# Mutational analysis of a minibinder against an Oscillospiraceae DUF551 domain-containing protein

Target sequence: MSKKKLNIPLSEFINLKEKKPEDMTGCVVLYKNGGLDVATWHSHAYNPDDEPGYFKQGCFYMGKENIVAWLSINDYVIDMNDSD

Starting binder: SKSDFAIRMKDGNLIFPFKKGDTVIITIINGINLKKKVKRSYYEKDGKYYVRLIFEDKDNNEITEEAEVDSEKQADQAAKFLEEQGFEVEEEDQ

Modelled complex:
């Protein structure tokens, strides 16, 4: 299988203020302005004095101040070892 | 309402989240077996604008993703993102 398409209600997204993802969780994220993106959650502090937890895209730091909600995509990622 | 179109890579997968009303449509494409060339077309239909991305895997199967966009600039941003991920974006002749 080379493609999956999911239909996820916005109500299933998790409010970031209510619950944080597990460390290294891949997420679809919802911005305050209604936009979407994809990022990975890191549970530690980026700088020693920062509040723990931030999103990152590869090496690009995103923080969390503009992100209101998230949905884990780890269970939906297509396994490279799956047969065609 | 306004179309959202974003393309991101996560663990070798291309991930395309689109908001449609109160639903998020998430398209996940396994990128490990994709050829580097991807064909792009931008077109108008019924007063709306679309970008179509056509990938080909190593077995020559086509994988197509189509999304409504606000403008050609938004489609060009998608193409730039794909090029940053190592794809060679080719315009369809149309």
């Amino acid at each position: 299988m080379s493609k999956k398409k999911l239909n996820i209600p916005l109500s299933e997204f998790i409010n970031l203020k209510e619950k944080k993802p597990e460390d290294m969780t891949g997420c679809v994220v919802l911005y305050k302005n209604g936009g979407l993106d994809v990022a990975t959650w890191h549970s530690h502090a980026y700088n020693p004095d920062d509040e723990p937890g931030y999103f990152k895209q590869g090496c690009f730091y995103m923080g969390k101040e503009n992100i209101v909600a998230w949905l884990s995509i780890n269970d939906y990622v297509i396994d490279m070892n799956d047969s065609d | 309402s306004k179309s959202d179109f974003a393309i991101r890579m996560k663990d070798g997968n291309l991930i395309f989240p689109f908001k449609k009303g109160d639903t998020v449509i998430i398209t996940i494409i396994n990128g490990i077996n994709l050829k580097k060339k991807v064909k792009r077309s931008y077109y108008e239909k019924d007063g709306k604008y679309y970008v179509r991305l056509i990938f080909e895997d190593k077995d020559n199967n086509e994988i197509t993703e189509e999304a409504e966009v606000d403008s050609e600039k938004q489609a060009d941003q998608a193409a730039k993102f794909l090029e940053e991920q190592g794809f060679e974006v080719e315009e369809e002749d149309q």

Nothing here is measured experimentally: all structures and effects on binding are computed predictions.

## 1. Positions 8, 17 and 29

The starting binder, our initial working design, receives R to Y at position 8, P to Y at 17 and I to Q at 29. R8 forms a salt bridge with target D37, P17 rests on target V28, L36 and V38, and I29 touches target K3. The prediction is a large loss in affinity. No reliable complex emerges; the tyrosines may crowd the interface.

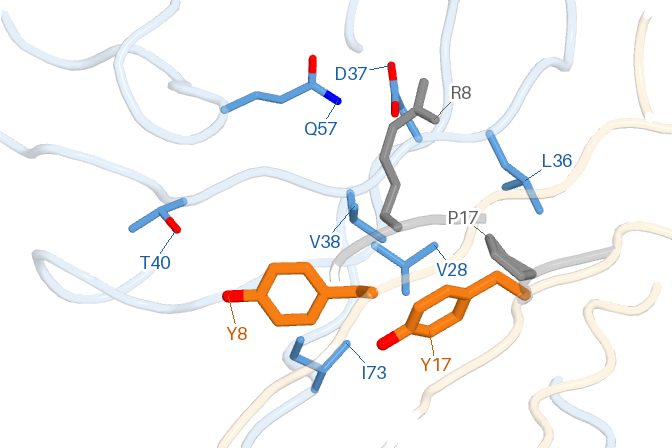
Tyrosines at binder positions 8 and 17 near target V28, D37 and V38, with old side chains gray, new ones orange and target residues blue. These views use one predicted model apiece and draw its polar contacts as dashes; the discussion ignores those that don't recur across predictions.

## 2. Positions 26, 59 and 65

This mutant carries I to L at position 26, D to P at 59 and E to R at 65. I26 touches target V28, D59 has no stable partner, and E65 pairs with target K3 and K5. Predicted binding is down. L26 additionally reaches target I8 and Y76, but positions 8 and 65 lose their salt bridges. No single mutation can be blamed.

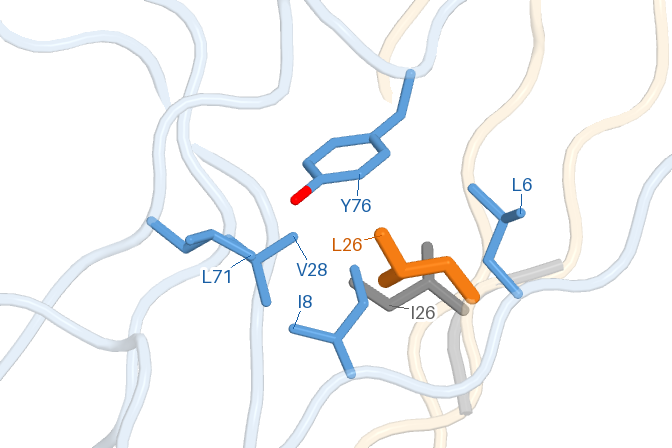
I to L at position 26, among target L6, I8, V28 and Y76.

## 3. Positions 24, 25 and 29

V to Y at position 24 accompanies I to Y at 25 and I to D at 29. V24 nestles against target L10, F13 and L36, while the isoleucines touch target K5 and K3. The computed verdict is strongly unfavorable. The binder cannot be placed reliably, perhaps because tyrosine overfills the valine's site.

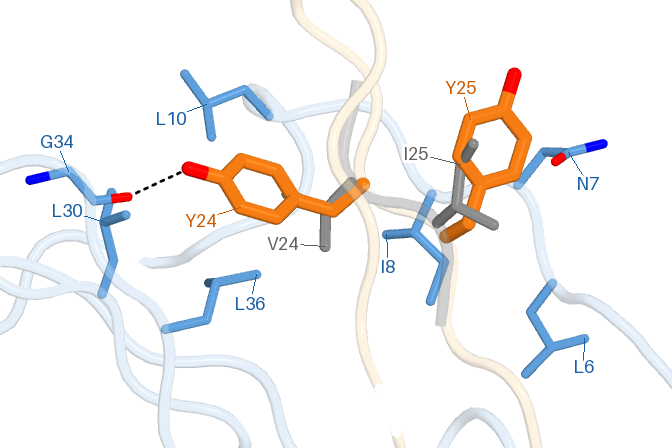
Tyrosines at binder positions 24 and 25, near target N7, L10 and L36.

## 4. Position 65

E to K at position 65 reverses the charge facing target K3 and K5. The binder is expected to bind much as before. Both salt bridges vanish, suggesting that they contribute little. The mutation is not retained.

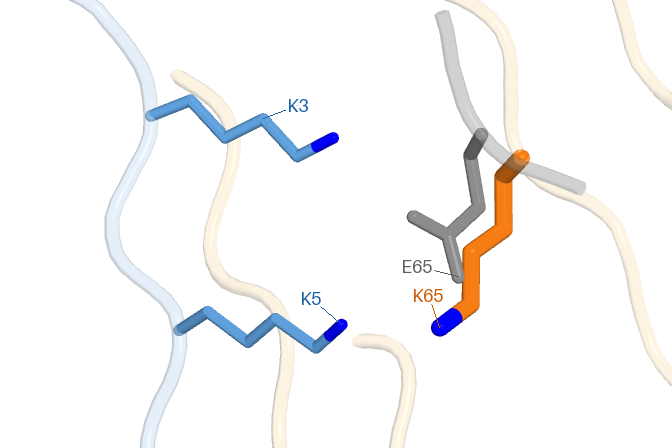
E to K at position 65, beside target K3 and K5.

## 5. Positions 13, 26 and 32

The mutations are N to I at position 13, I to S at 26 and I to P at 32. N13 contacts target V77 and I78, I26 meets target V28, and I32 makes no lasting contact. The mutant is predicted to bind far less tightly than the working design. Its placement is uncertain; serine may leave a hydrophobic site unfilled.

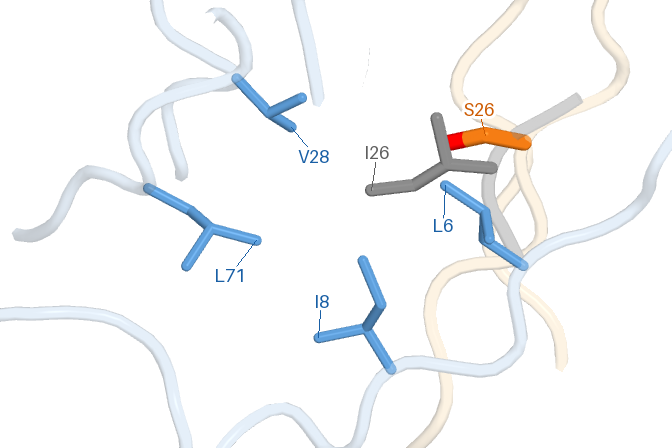
I to S at position 26, near target L6, I8 and V28.

## 6. Positions 17, 30 and 64

P to I at position 17 joins N to G at 30 and T to I at 64. P17 covers target V28, L36 and V38; N30 and T64 hydrogen-bond to target S2 and K3, respectively. Modelled affinity is essentially unchanged, and the working design stands. I17 covers the same patch and G30 keeps the backbone bond, which may explain the tolerance.

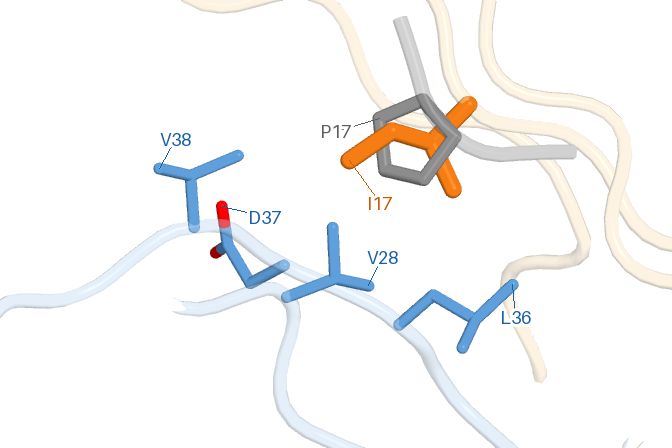
P to I at position 17, over target V28, L36 and V38.

## 7. Position 72

E to K at position 72 alters a helix residue without a stable target partner. Predicted binding is flat, so E72 stays. The lysine also finds no partner, probably lying too far away to matter.

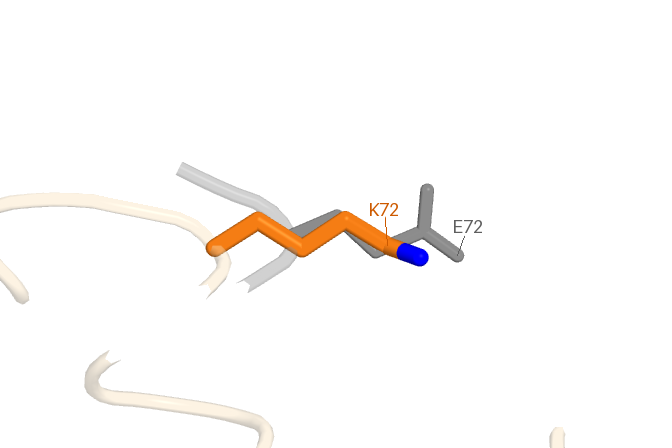
E to K at position 72, with no target residue near enough to draw.

## 8. Positions 8, 26 and 65

This mutant combines R to H at position 8, I to P at 26 and E to R at 65. R8 and E65 form salt bridges to the target, and I26 pairs its backbone with target L6. The predicted effect is very unfavorable. No dependable complex forms; proline, lacking an amide hydrogen, may interrupt the strand pairing.

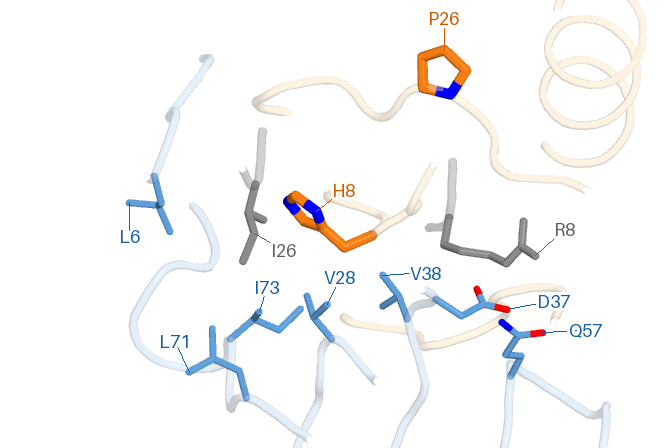
Proline at binder position 26 and histidine at 8, overlaid on the earlier design's pose near target L6, V28 and D37.

## 9. Position 24

V to K at position 24 replaces the side chain lying against target L10, F13 and L36. The binder is expected to bind far less avidly. It has no well-defined placement, probably because burying a long, charged residue among hydrophobic ones is costly.

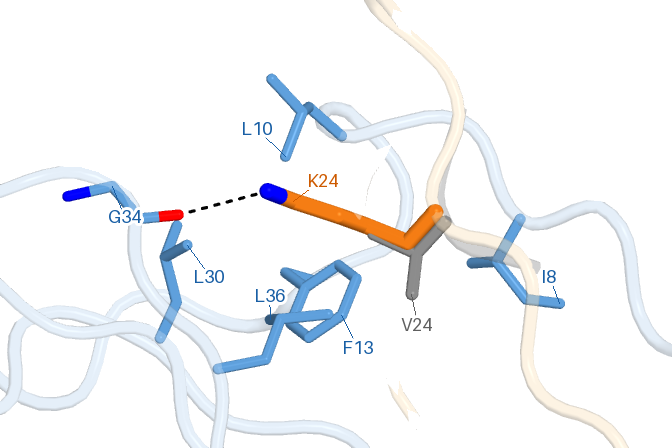
V to K at position 24, among target L10, F13 and L36.

## 10. Positions 13, 18 and 26

N to H at position 13 comes with F to K at 18 and I to H at 26. N13 contacts target V77 and I78, F18 grazes target L36, and I26 touches target V28. Computed binding is much weaker than the working design's. The complex is unresolved, though a polar ring at 26 plausibly suits its nonpolar surroundings poorly.

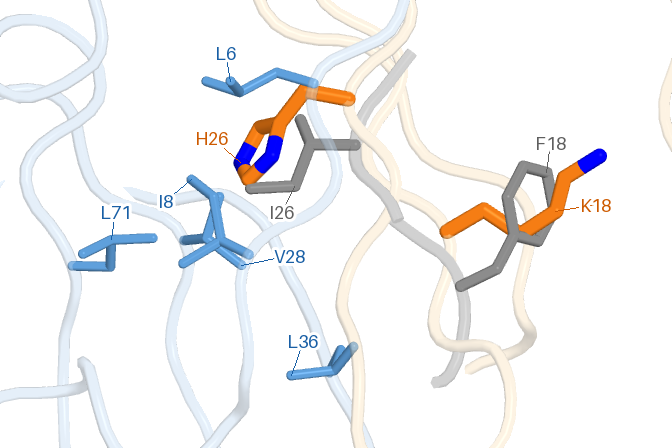
Histidine at binder position 26 and lysine at 18, near target L6, V28 and L36.

## 11. Positions 22, 26 and 28

The mutations are D to N at position 22, I to A at 26 and I to K at 28. D22 shares a backbone bond with target L10, I26 meets target V28, and I28 lies against target Y76 and I78. A large loss in affinity is predicted. No convincing arrangement appears, possibly because two hydrophobic anchors go at once.

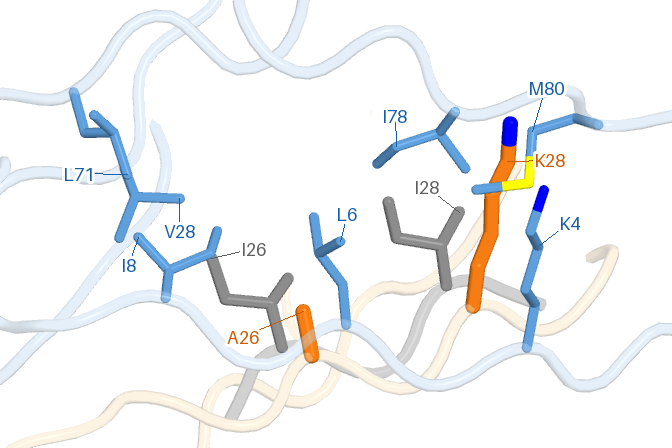
Lysine at binder position 28 and alanine at 26, near target L6, V28 and I78.

## 12. Positions 24, 29 and 64

V to F at position 24 joins I to E at 29 and T to Y at 64. V24 faces target L10, F13 and L36; the others contact target K3. Predicted binding is sharply down. The binder again lacks a reliable placement, hinting that even a nonpolar ring is too large at 24.

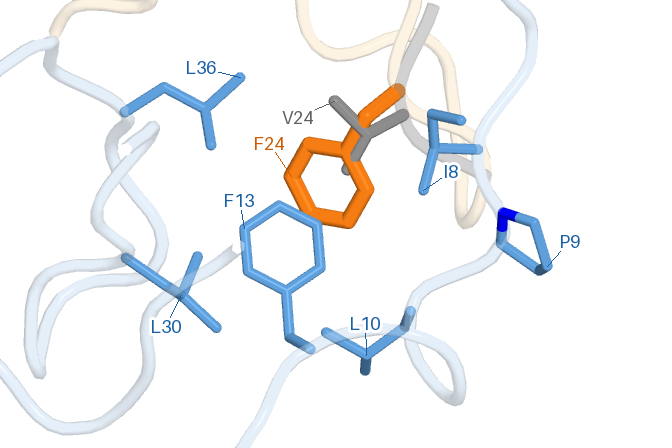
V to F at position 24, beside target L10, F13 and L36.

## 13. Position 28

E replaces I at position 28, which leans on target Y76 and I78. The modelled verdict is strongly unfavorable. E28 retains the backbone bond to target K4, but its side chain meets target V77 and M80 instead. Strand pairing apparently cannot compensate for the lost hydrophobic packing.

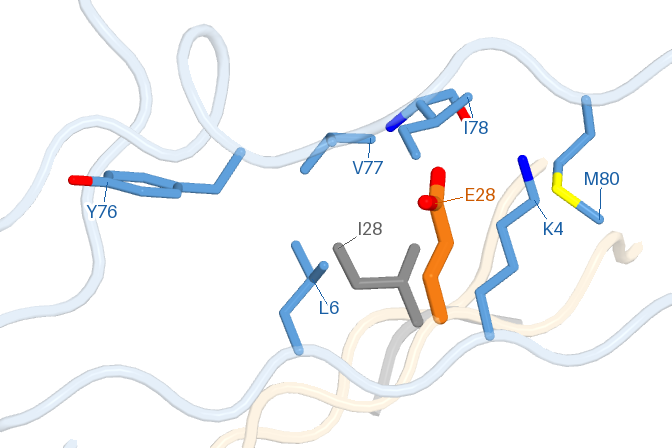
I to E at position 28, near target Y76, V77, I78 and M80.

## 14. Position 22

D to W at position 22 changes a loop residue bonded through its backbone to target L10. Binding is expected to stay about the same, and the mutation is set aside. W22 keeps that bond, while its ring seems to find nothing to grip.

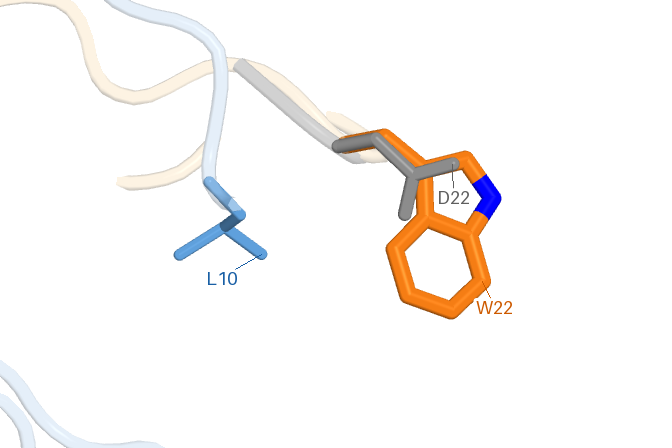
D to W at position 22, beside target L10.

## 15. Positions 8, 24 and 25

This mutant has R to Q at position 8, V to A at 24 and I to F at 25. R8 pairs with target D37, V24 touches target L10, F13 and L36, and I25 meets target K5. Predicted binding roughly matches the working design, which is kept. The D37 bridge disappears, A24 packs against only target F13, and F25 meets target N7. A smaller residue at 24 seems tolerable, although compensation is possible.

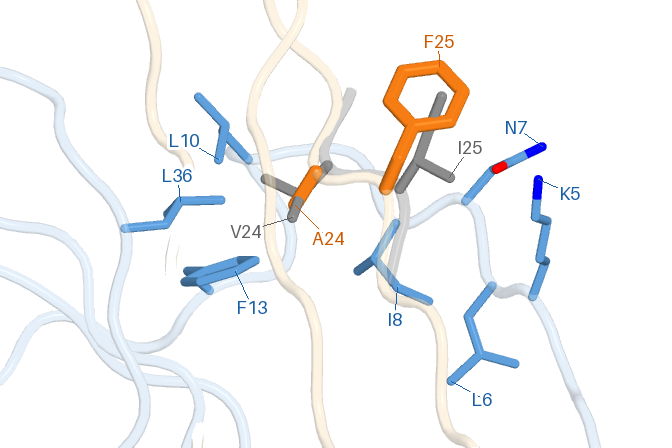
Alanine at binder position 24 and phenylalanine at 25, near target K5, N7 and F13.

## 16. Position 22

D to N at position 22 turns the acid beside target L10 into an amide. The prediction is a gain in affinity, and this mutant becomes the working design. The backbone bond persists, and I26 gains packing against target L6, while two other contacts lapse. These changes do not clearly explain the gain, nor does charge removal alone, since tryptophan is also neutral.

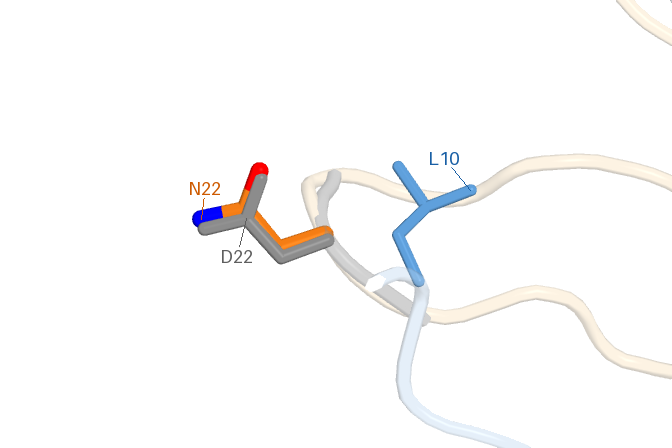
D to N at position 22, beside target L10.

## 17. Positions 2, 13 and 24

With N22 in place, the mutations are K to A at position 2, N to F at 13 and V to H at 24. K2 grazes target N33, N13 brushes target V77, M80 and N81, and V24 occupies its hydrophobic site. Computed binding is far down. The binder shifts, F13 touches target V77, and H24 loses target F13 and L36, again suggesting a poor fit for larger residues.

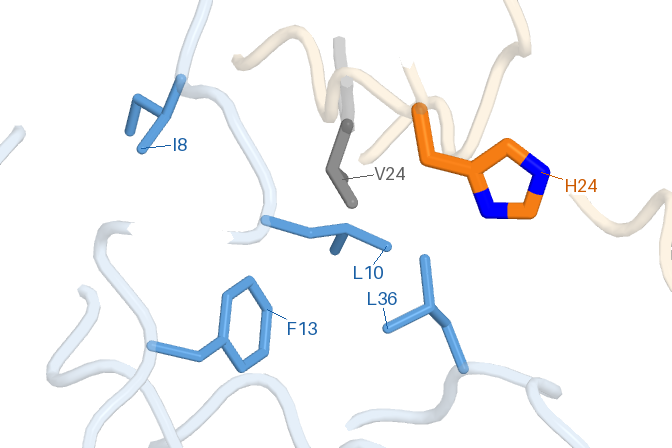
V to H at position 24, among target I8, L10, F13 and L36.

## 18. Positions 10, 11 and 17

K to L at position 10 accompanies D to E at 11 and P to L at 17. K10 touches target G26, D11 has no stable partner, and P17 rests on target V28 and V38. The predicted verdict is favorable, and all three are retained. Binder L10 adds target V38, I73 and V77, L17 adds target L36 and D37, and the E11 backbone hydrogen-bonds to target N81. Broader hydrophobic coverage probably helps, although no mutation is isolated.

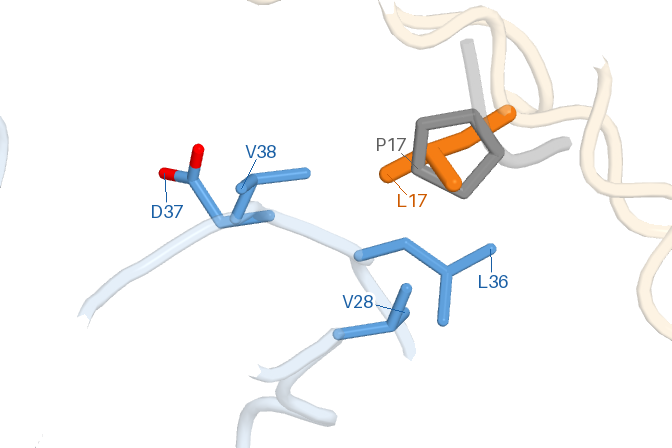
P to L at position 17, over target V28, L36, D37 and V38.

## What the predictions favor

The best design carries N22, L10, E11 and L17, and is predicted to bind far better than the starting binder.

Final sequence: SKSDFAIRMLEGNLIFLFKKGNTVIITIINGINLKKKVKRSYYEKDGKYYVRLIFEDKDNNEITEEAEVDSEKQADQAAKFLEEQGFEVEEEDQ

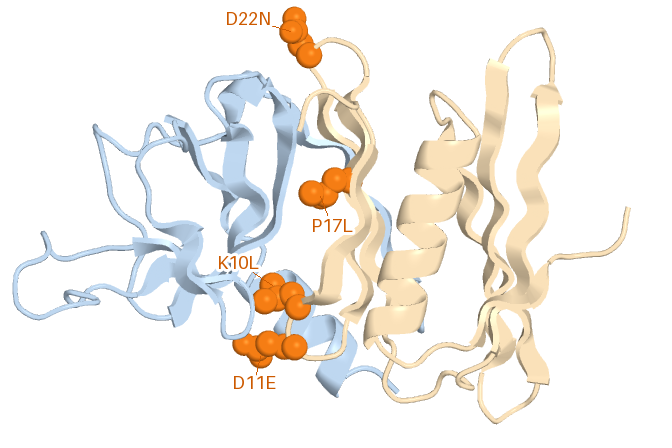
The final complex, with the target pale blue, the binder pale orange and mutated side chains as orange spheres.

The predictions favor backbone pairing of binder residues 22 to 30 with target residues 2 to 10, supported by aliphatic side chains at binder positions 24, 26 and 28. Position 24 suits a small nonpolar residue, and isoleucine remains preferred at 26 and 28, although the evidence at 26 comes only from combined mutations. Asparagine is favored at 22. Leucines at 10 and 17, introduced together with E11, extend the hydrophobic contact around target V38.

The salt bridges of binder E65 appear dispensable. The changes to avoid, according to the predictions, are bulk or charge at 24, charge at 28, and probably proline or polar residues at 26.